Target: DUF1330 domain-containing protein, from Pseudomonadota.

Target sequence: MKGYLVLDFSITDFNVFKEYIEKIPQFIHQHGGKYIVQGVVPETMEGDWSPERLVILEFPSPEKAKAFLKDPDAQPLFAIRHDSTKSQLILLKDATRALQYYRDQPVT

Starting minibinder: LSEEAVRMIVRDVNRDGLLQEIIEAVEEAEELIREGPEFLDEAEKIVNALDEIVSKALEHGGLRREVEEKLLDLFNRLQAAKIKISDARSQ

This is the structural model for those sequences.
């Protein structure tokens, strides 16, 4: 089961934000994460949701994603992001692979 | 880059063709990364030079809103390019 972090953000102070974006990838990689979408301006197809920029990170598990967020060495960088962006962050758990594997198991 | 050079860059992205030249250079770097591993050194040189120019312009300020928004987009694309280069080299 993969874990996905989705960050919706707008940069309010580029000078402060720059340090975060330059340094955070090493912490993402340390927890097995990778960028799926990196700061892309989304196109709204329906409704009122109009995020300015999105990041999507993929982790090997939801637990790895949470460990990344709780990493004490990354906390100063998260504080930098909080001070330099208007942002919201959610975790998605992709159970599709686990359900597909379970469904395909032969009954013996 | 000197402070004077940065002021000139900010002026020229606000009102002449320099922004379009930067956009095209970012696109060239992205194309080099897609073309294969033999082009990664060249792509990295372009990306690093553009990252300095774009970052210094954003840090200085004084940009028209439309120019600032485009430079922020280019900045994010340059960071993504750095990650793609690093990933390609570790394989």
């Amino acid at each position: 089961m993969k874990g996905y972090l989705v960050l919706d953000f707008s940069i309010t102070d580029f000078n402060v934000f720059k340090e975060y974006i330059e340094k955070i990838p090493q912490f993402i990689h340390q927890h097995g994460g990778k960028y799926i979408v990196q700061g892309v301006v989304p196109e709204t197809m329906e409704g009122d949701w109009s995020p300015e920029r999105l990041v999507i990170l993929e982790f090997p598990s939801p637990e790895k994603a949470k460990a990344f967020l709780k990493d004490p060495d990354a906390q100063p960088l998260f504080a930098i992001r909080h001070d330099s962006t208007k942002s919201q962050l959610i975790l998605l758990k992709d159970a599709t692979r686990a359900l597909q594997y379970y469904r395909d198991q032969p009954v013996t | 880059l000197s402070e004077e050079a940065v002021r000139m860059i900010v002026r020229d992205v606000n009102r002449d063709g320099l922004l379009q030249e930067i956009i095209e250079a970012v696109e060239e770097a992205e194309e080099l990364i897609r073309e294969g591993p033999e082009f990664l050194d060249e792509a990295e040189k372009i990306v690093n030079a553009l990252d300095e120019i774009v970052s210094k312009a954003l840090e200085h300020g004084g940009l028209r809103r439309e120019v600032e928004e485009k430079l922020l987009d280019l900045f994010n694309r340059l960071q993504a390019a750095k990650i793609k280069i690093s990933d390609a080299r570790s394989q």

All structures and binding effects here are model predictions, so experiments might show something different.

## Mutant 1

Q: Does N76M compromise binding relative to the starting design?

A: No, it is a large predicted improvement. The starting binder has no reliable pose, whereas M76, on binder helix 4, rests against target F17 and I21. Replacing a polar amide with a flexible, nonpolar chain probably gives this hydrophobic patch a partner. This mutant becomes the template, the best design so far, on which further mutations are made.

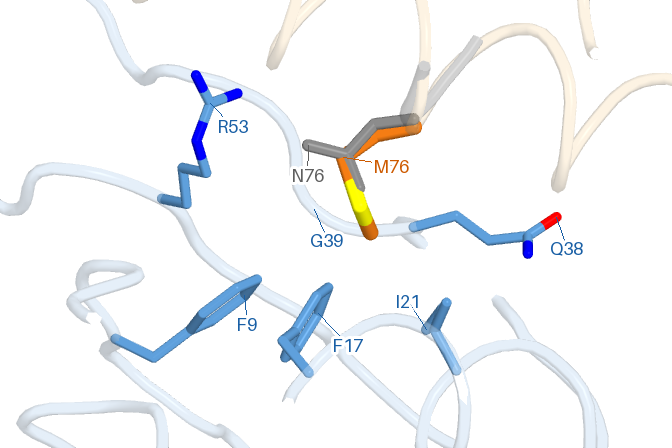
N76M near target F17 and I21, with the old side chain gray, the new one orange and target residues blue. These views use one predicted model apiece and draw its polar contacts as dashes; the text goes by what most predictions agree on, which may be fewer bonds.

## Mutant 2

Q: Good or bad for binding: S55N+D73L?

A: Very bad, the prediction says. In the template, S55 on helix 3 meets target K18, and D73 on helix 4 grazes target V41 and R53. The mutant cannot be placed with confidence, so contacts cannot tell which mutation is responsible.

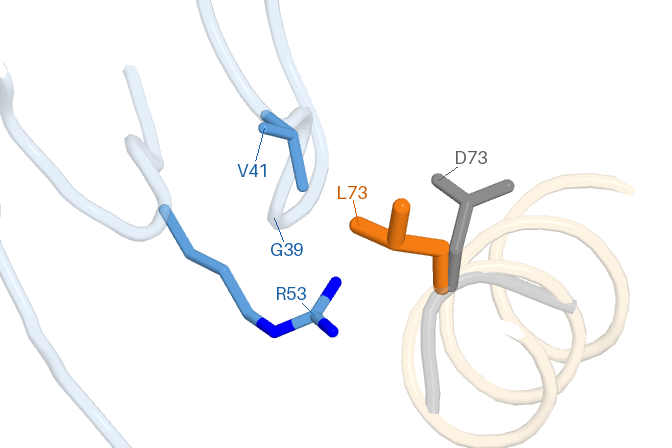
D73L, laid onto the template's pose, near target G39, V41 and R53.

## Mutant 3

Q: Does F75H make this a weaker binder?

A: Yes, it is predicted to be much weaker. F75 on helix 4 lies against target F14, K18 and I21. Histidine keeps only F14, although binder M76 picks up target F9. The smaller, more polar ring likely covers this surface poorly.

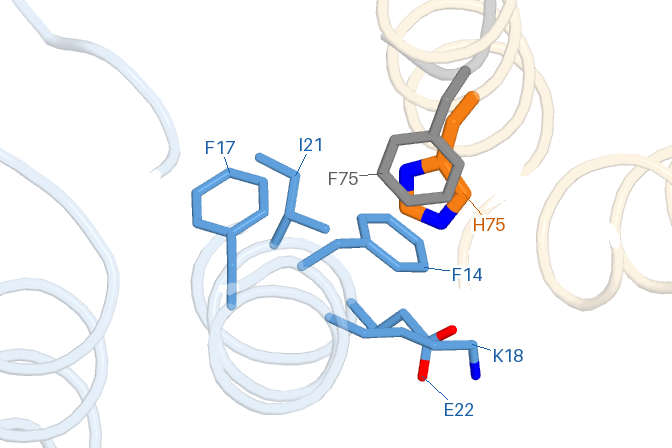
F75H near target F14, K18 and I21.

## Mutant 4

Q: Does M76A+Q79L compromise binding relative to the template?

A: Yes, predicted binding suffers badly. Binder M76 and Q79, a helical turn apart, both touch target I21, and M76 also reaches target F17. The mutant has no dependable pose. Alanine may be too short to fill the methionine's space, but Q79L could contribute too.

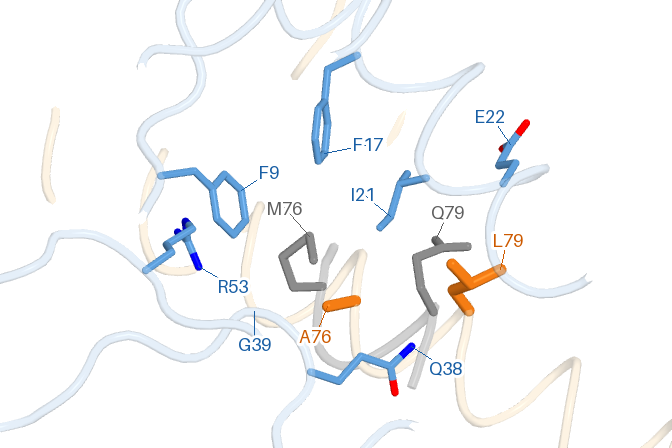
M76A+Q79L near target F17, I21 and E22.

## Mutant 5

Q: Good or bad for binding: Q79N?

A: Neither, as modelled, so the template stays. Glutamine sits against target I21, while the shorter asparagine only brushes target I21 and E22. Close packing here seems dispensable, at least when the amide is kept.

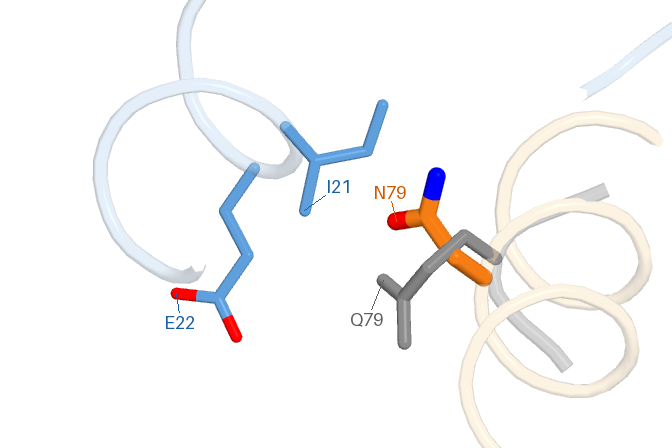
Q79N beside target I21 and E22.

## Mutant 6

Q: Does F75Y weaken the binder?

A: No, predicted binding is about unchanged, and the template keeps F75. Tyrosine retains target F14 and I21, loses target K18 and hydrogen-bonds to target E22. Unlike histidine, it preserves the six-membered ring, which may be why it is tolerated.

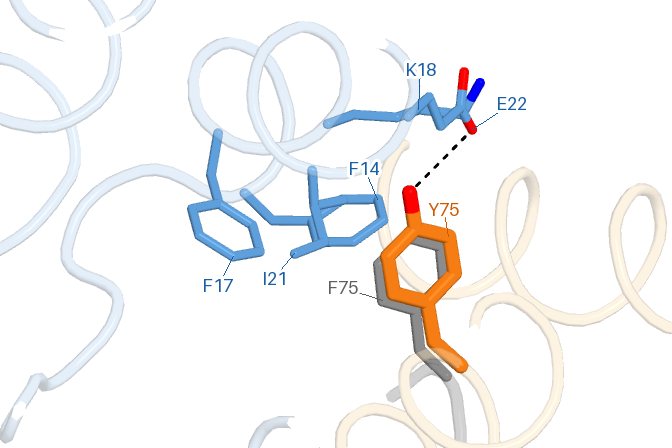
F75Y near target F14, K18, I21 and E22.

## Mutant 7

Q: Does F75W+M76V compromise binding?

A: Yes, computed binding is weaker. W75 keeps the phenylalanine's contacts and adds target F17, but V76 meets target G39 and R53 in place of F17 and I21. Binder D51 also escapes the like charge of target E22. Losing the methionine's reach may outweigh these gains, though neither mutation is tested alone.

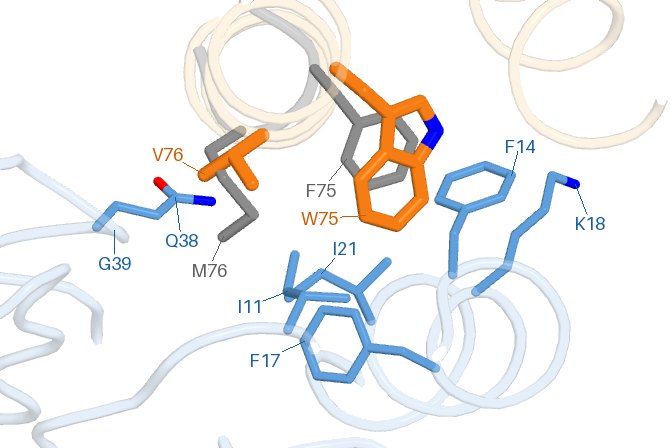
F75W+M76V near target F14, F17, I21 and G39.

## Mutant 8

Q: Good or bad for binding: E59F+F75W+Q79L?

A: Very bad in the model. In the template, E59 on helix 3 contacts target F14 and N15, F75 covers target F14, K18 and I21, and Q79 shares I21. No trustworthy pose remains to explain the loss, but adding bulk and hydrophobicity evidently guarantees nothing.

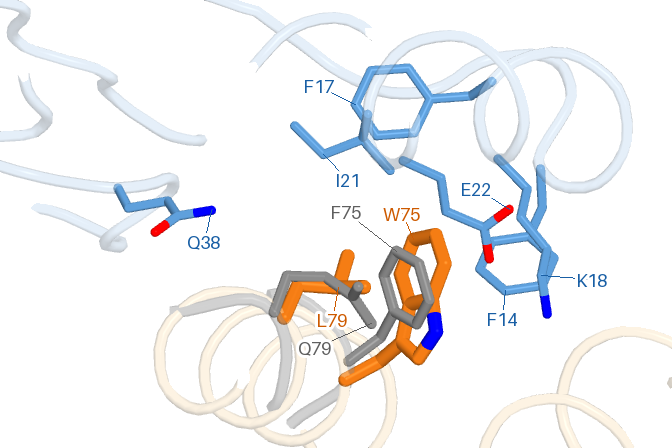
F75W+Q79L near target F14, K18 and I21.

## Mutant 9

Q: Does I83K make this a weaker binder?

A: Yes, it is expected to bind more weakly. I83 on helix 4 nestles against target P25 and Y35, while lysine merely skims target H29. The proline and tyrosine rings probably suit a nonpolar neighbour better than a charged one.

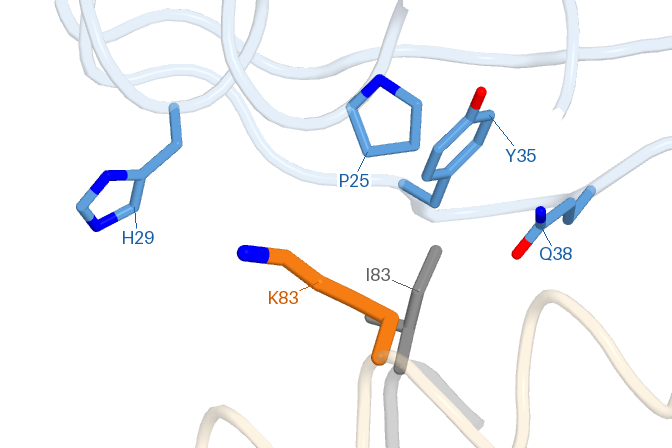
I83K near target P25, H29 and Y35.

## Mutant 10

Q: Does E69D+M76E compromise binding relative to the template?

A: Yes, the predicted loss is large. Binder position 69, on helix 4, grazes target R53 either way. E76 touches target G39 and abandons target F17 and I21. A carboxylate is costly to bury at a hydrophobic patch, making M76E the likelier cause, though it is not isolated.

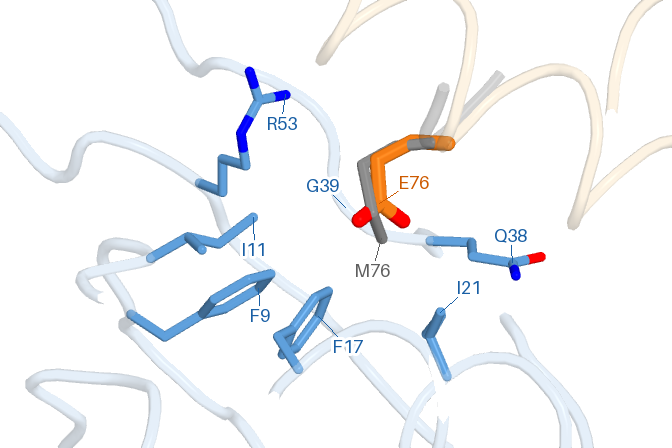
M76E near target F17, I21 and G39.

## Mutant 11

Q: Good or bad for binding: E69G?

A: Neither, by prediction, and the template keeps E69. Glutamate and glycine both make only glancing contact with target R53, suggesting that the glutamate contributes little in this pose.

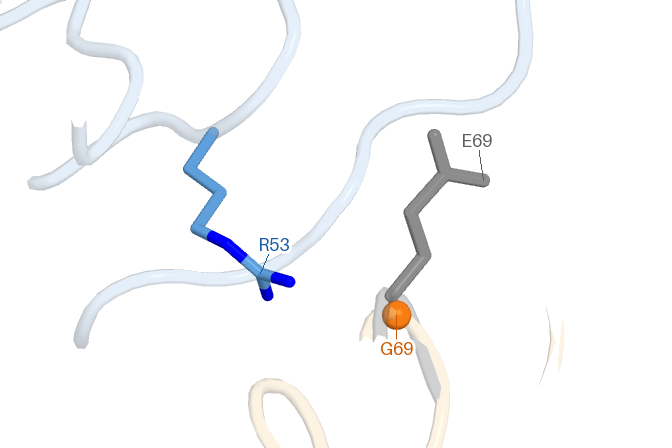
E69G beside target R53.

## Mutant 12

Q: Does E24R+E38R+D87E weaken the binder?

A: No, it is predicted to be stronger, and it becomes the template. The positions lie on binder helices 2, 3 and 4, respectively, and none touches the target consistently before or after. The binder becomes less negatively charged, but the contacts do not explain the gain.

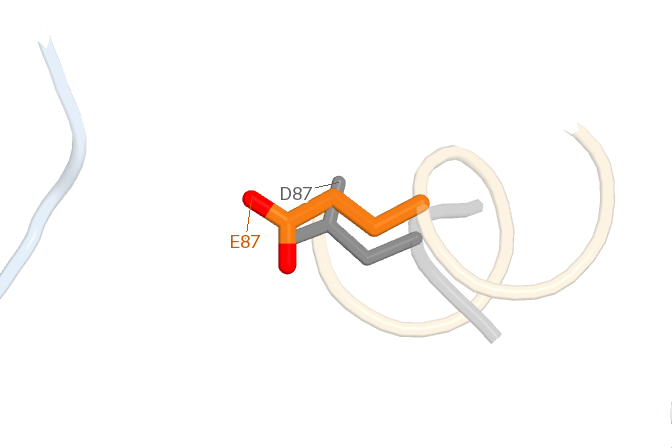
D87E, with no target residue close enough to draw.

## Mutant 13

Q: Does E59L+M76Y compromise binding?

A: Yes, modelled binding drops sharply. L59 keeps target F14 and N15. Y76 keeps target F17 and I21 and adds F9, Q38, G39 and R53, while binder E69 gains a backbone hydrogen bond with target R53. However, binder Q79 loses target I21, and binder A80 loses target Q38. The rigid tyrosine may prop that stretch of helix away, though E59L cannot be cleared.

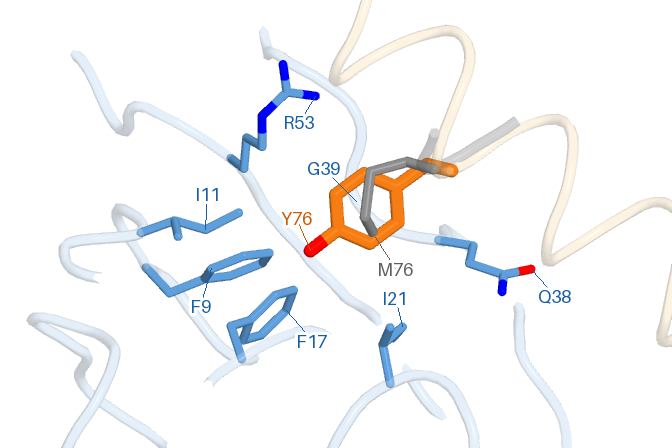
M76Y near target F9, F17, I21 and Q38.

## Mutant 14

Q: Good or bad for binding: L72W?

A: Bad, according to the prediction. L72 on helix 4 leans on target F14. Tryptophan instead reaches target F9, I11, F17, G39 and R53, and hydrogen-bonds to the target backbone at Q38 and G39. The pose shifts: binder D51 and S55 form polar links to target K18, and binder E59 trades packing for a hydrogen bond at target N15. Meanwhile, binder M76 and Q79 lose target F17 and I21, respectively. The bulky ring seems to win contacts at the cost of a better fit.

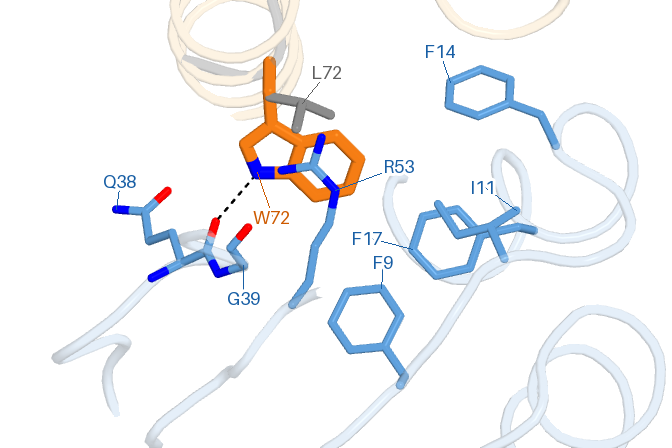
L72W near target F9, I11, F14 and F17, with the old binder laid onto the new pose.

## Mutant 15

Q: Does S55D+L72V+I83M make this a weaker binder?

A: Yes, far weaker as computed. D55 keeps target K18 but loses target F14 and brings negative charge near target E22. V72 still meets target F14, and M83 adds target H29 to P25 and Y35. Binder D73 gains a salt bridge to target R53, while binder E59 leaves target F14 and N15. Repulsion and poorer helix 3 packing are plausible causes, but the mutations are not separated.

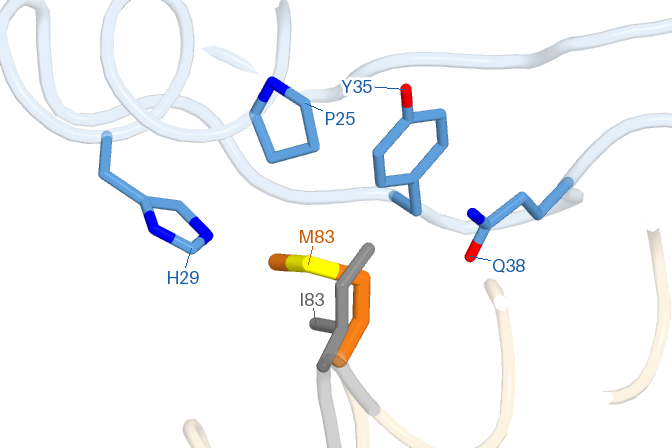
I83M near target P25, H29 and Y35.

## Mutant 16

Q: Does E59Y+F75H compromise binding relative to the template?

A: Yes, severely in the prediction. Binder E59 and F75 both bear on target F14 in the template, and the mutant finds no convincing pose. F75H alone is very damaging in mutant 3, so it may suffice here, leaving the role of E59Y unknown.

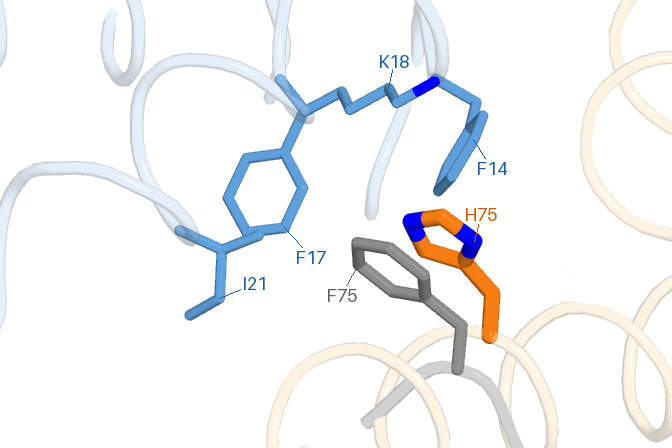
F75H near target F14, F17, K18 and I21.

## Mutant 17

Q: Good or bad for binding: V6I+R24S?

A: Neither, as predicted, so the template stands. These positions on binder helices 1 and 2 make no lasting target contact in either design. The result hints that R24 is not essential to the gain in mutant 12.

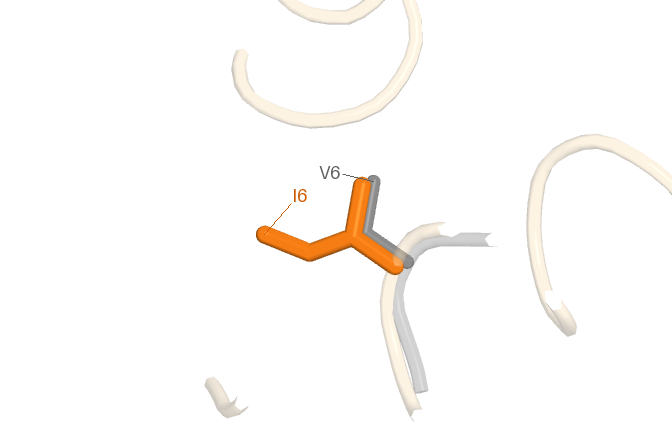
V6I, with no target residue near enough to show.

## Mutant 18

Q: Does E69D+D73N weaken the binder?

A: No, predicted binding is stronger, and both mutations enter the template. Previously both positions only brush target R53. Now D69 forms a salt bridge with it and touches target V41, while N73 hydrogen-bonds to the backbone of target Q38. Binder L72, F75 and M76 gain target I11, E22 and F9, respectively, as binder S55, E59 and A80 lose target K18, N15 and Q38. Unlike aspartate, asparagine can donate a side-chain hydrogen bond, and the pair may together secure helix 4 against the target's strands.

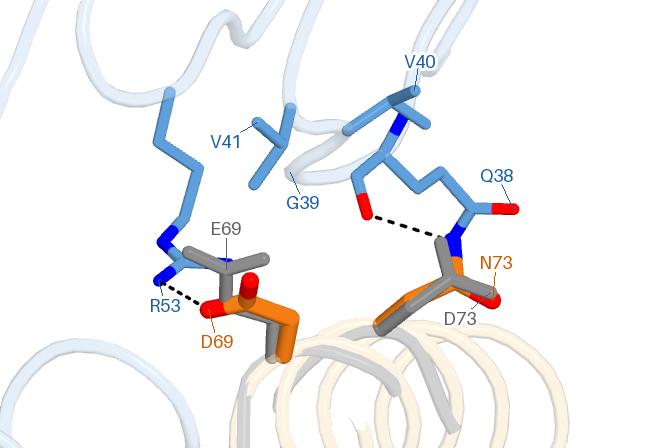
E69D+D73N near target Q38, V41 and R53, with the old binder laid onto the new pose.

## Mutant 19

Q: Does Q79N+E87T compromise binding?

A: No, it is a predicted improvement, and both mutations are kept. Before and after, binder position 79 contacts target I21 and E22, and position 87 touches and hydrogen-bonds to target H29. These unchanged contacts leave the gain unexplained. Q79N alone is neutral in mutant 5, but on a different template, so E87T cannot take sole credit.

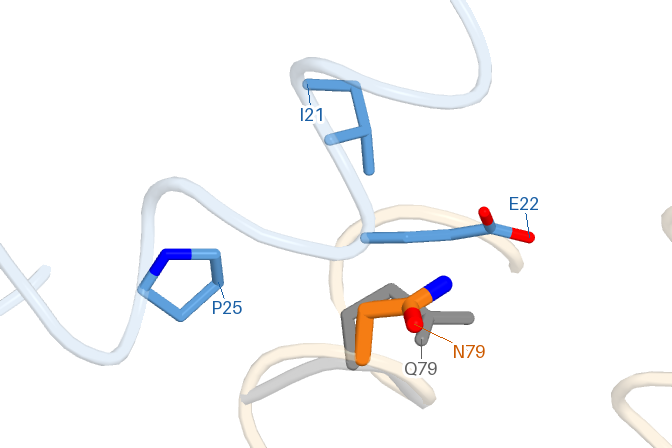
Q79N near target I21, E22 and P25.

## What this target wants

The best design overall is mutant 19, which carries E24R+E38R+E69D+D73N+N76M+Q79N+D87T relative to the start. It has a confidently modelled interface and far better predicted binding.

Final minibinder: LSEEAVRMIVRDVNRDGLLQEIIRAVEEAEELIREGPRFLDEAEKIVNALDEIVSKALEHGGLRREVEDKLLNLFMRLNAAKIKISTARSQ

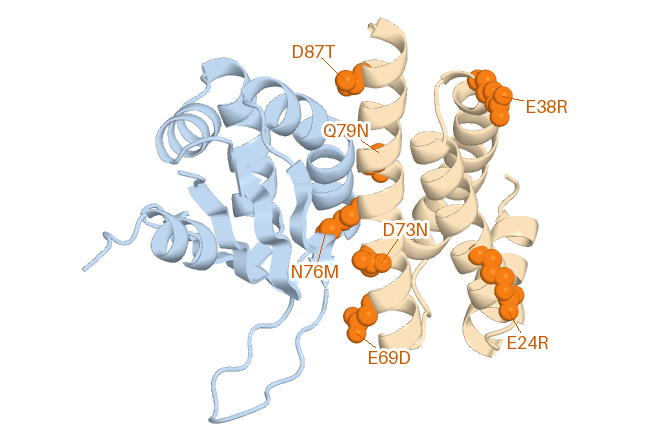
The final complex, with the target pale blue, the binder pale orange and side chains that differ from the start as orange spheres.

The predictions favor a hydrophobic core on binder helix 4. Flexible M76 fits against target F9, F17 and I21, and phenylalanine or tyrosine at binder position 75 covers target F14 and I21. On either side, they prefer moderately sized nonpolar side chains at binder L72 and I83. From helix 3, L58 and E59 also cover target F14, and E59 pairs with target K18.

Around this core, the predictions favor short polar side chains, introduced in pairs: D69 and N73 facing target R53 and the Q38 backbone, and N79 and T87 facing target E22 and H29.

They disfavor histidine at binder position 75, tryptophan at 72 and lysine at 83. Every combination that replaces M76 or E59 also fares worse, as does the one placing D55 near target E22. Fit appears to matter more than the sheer extent of contact.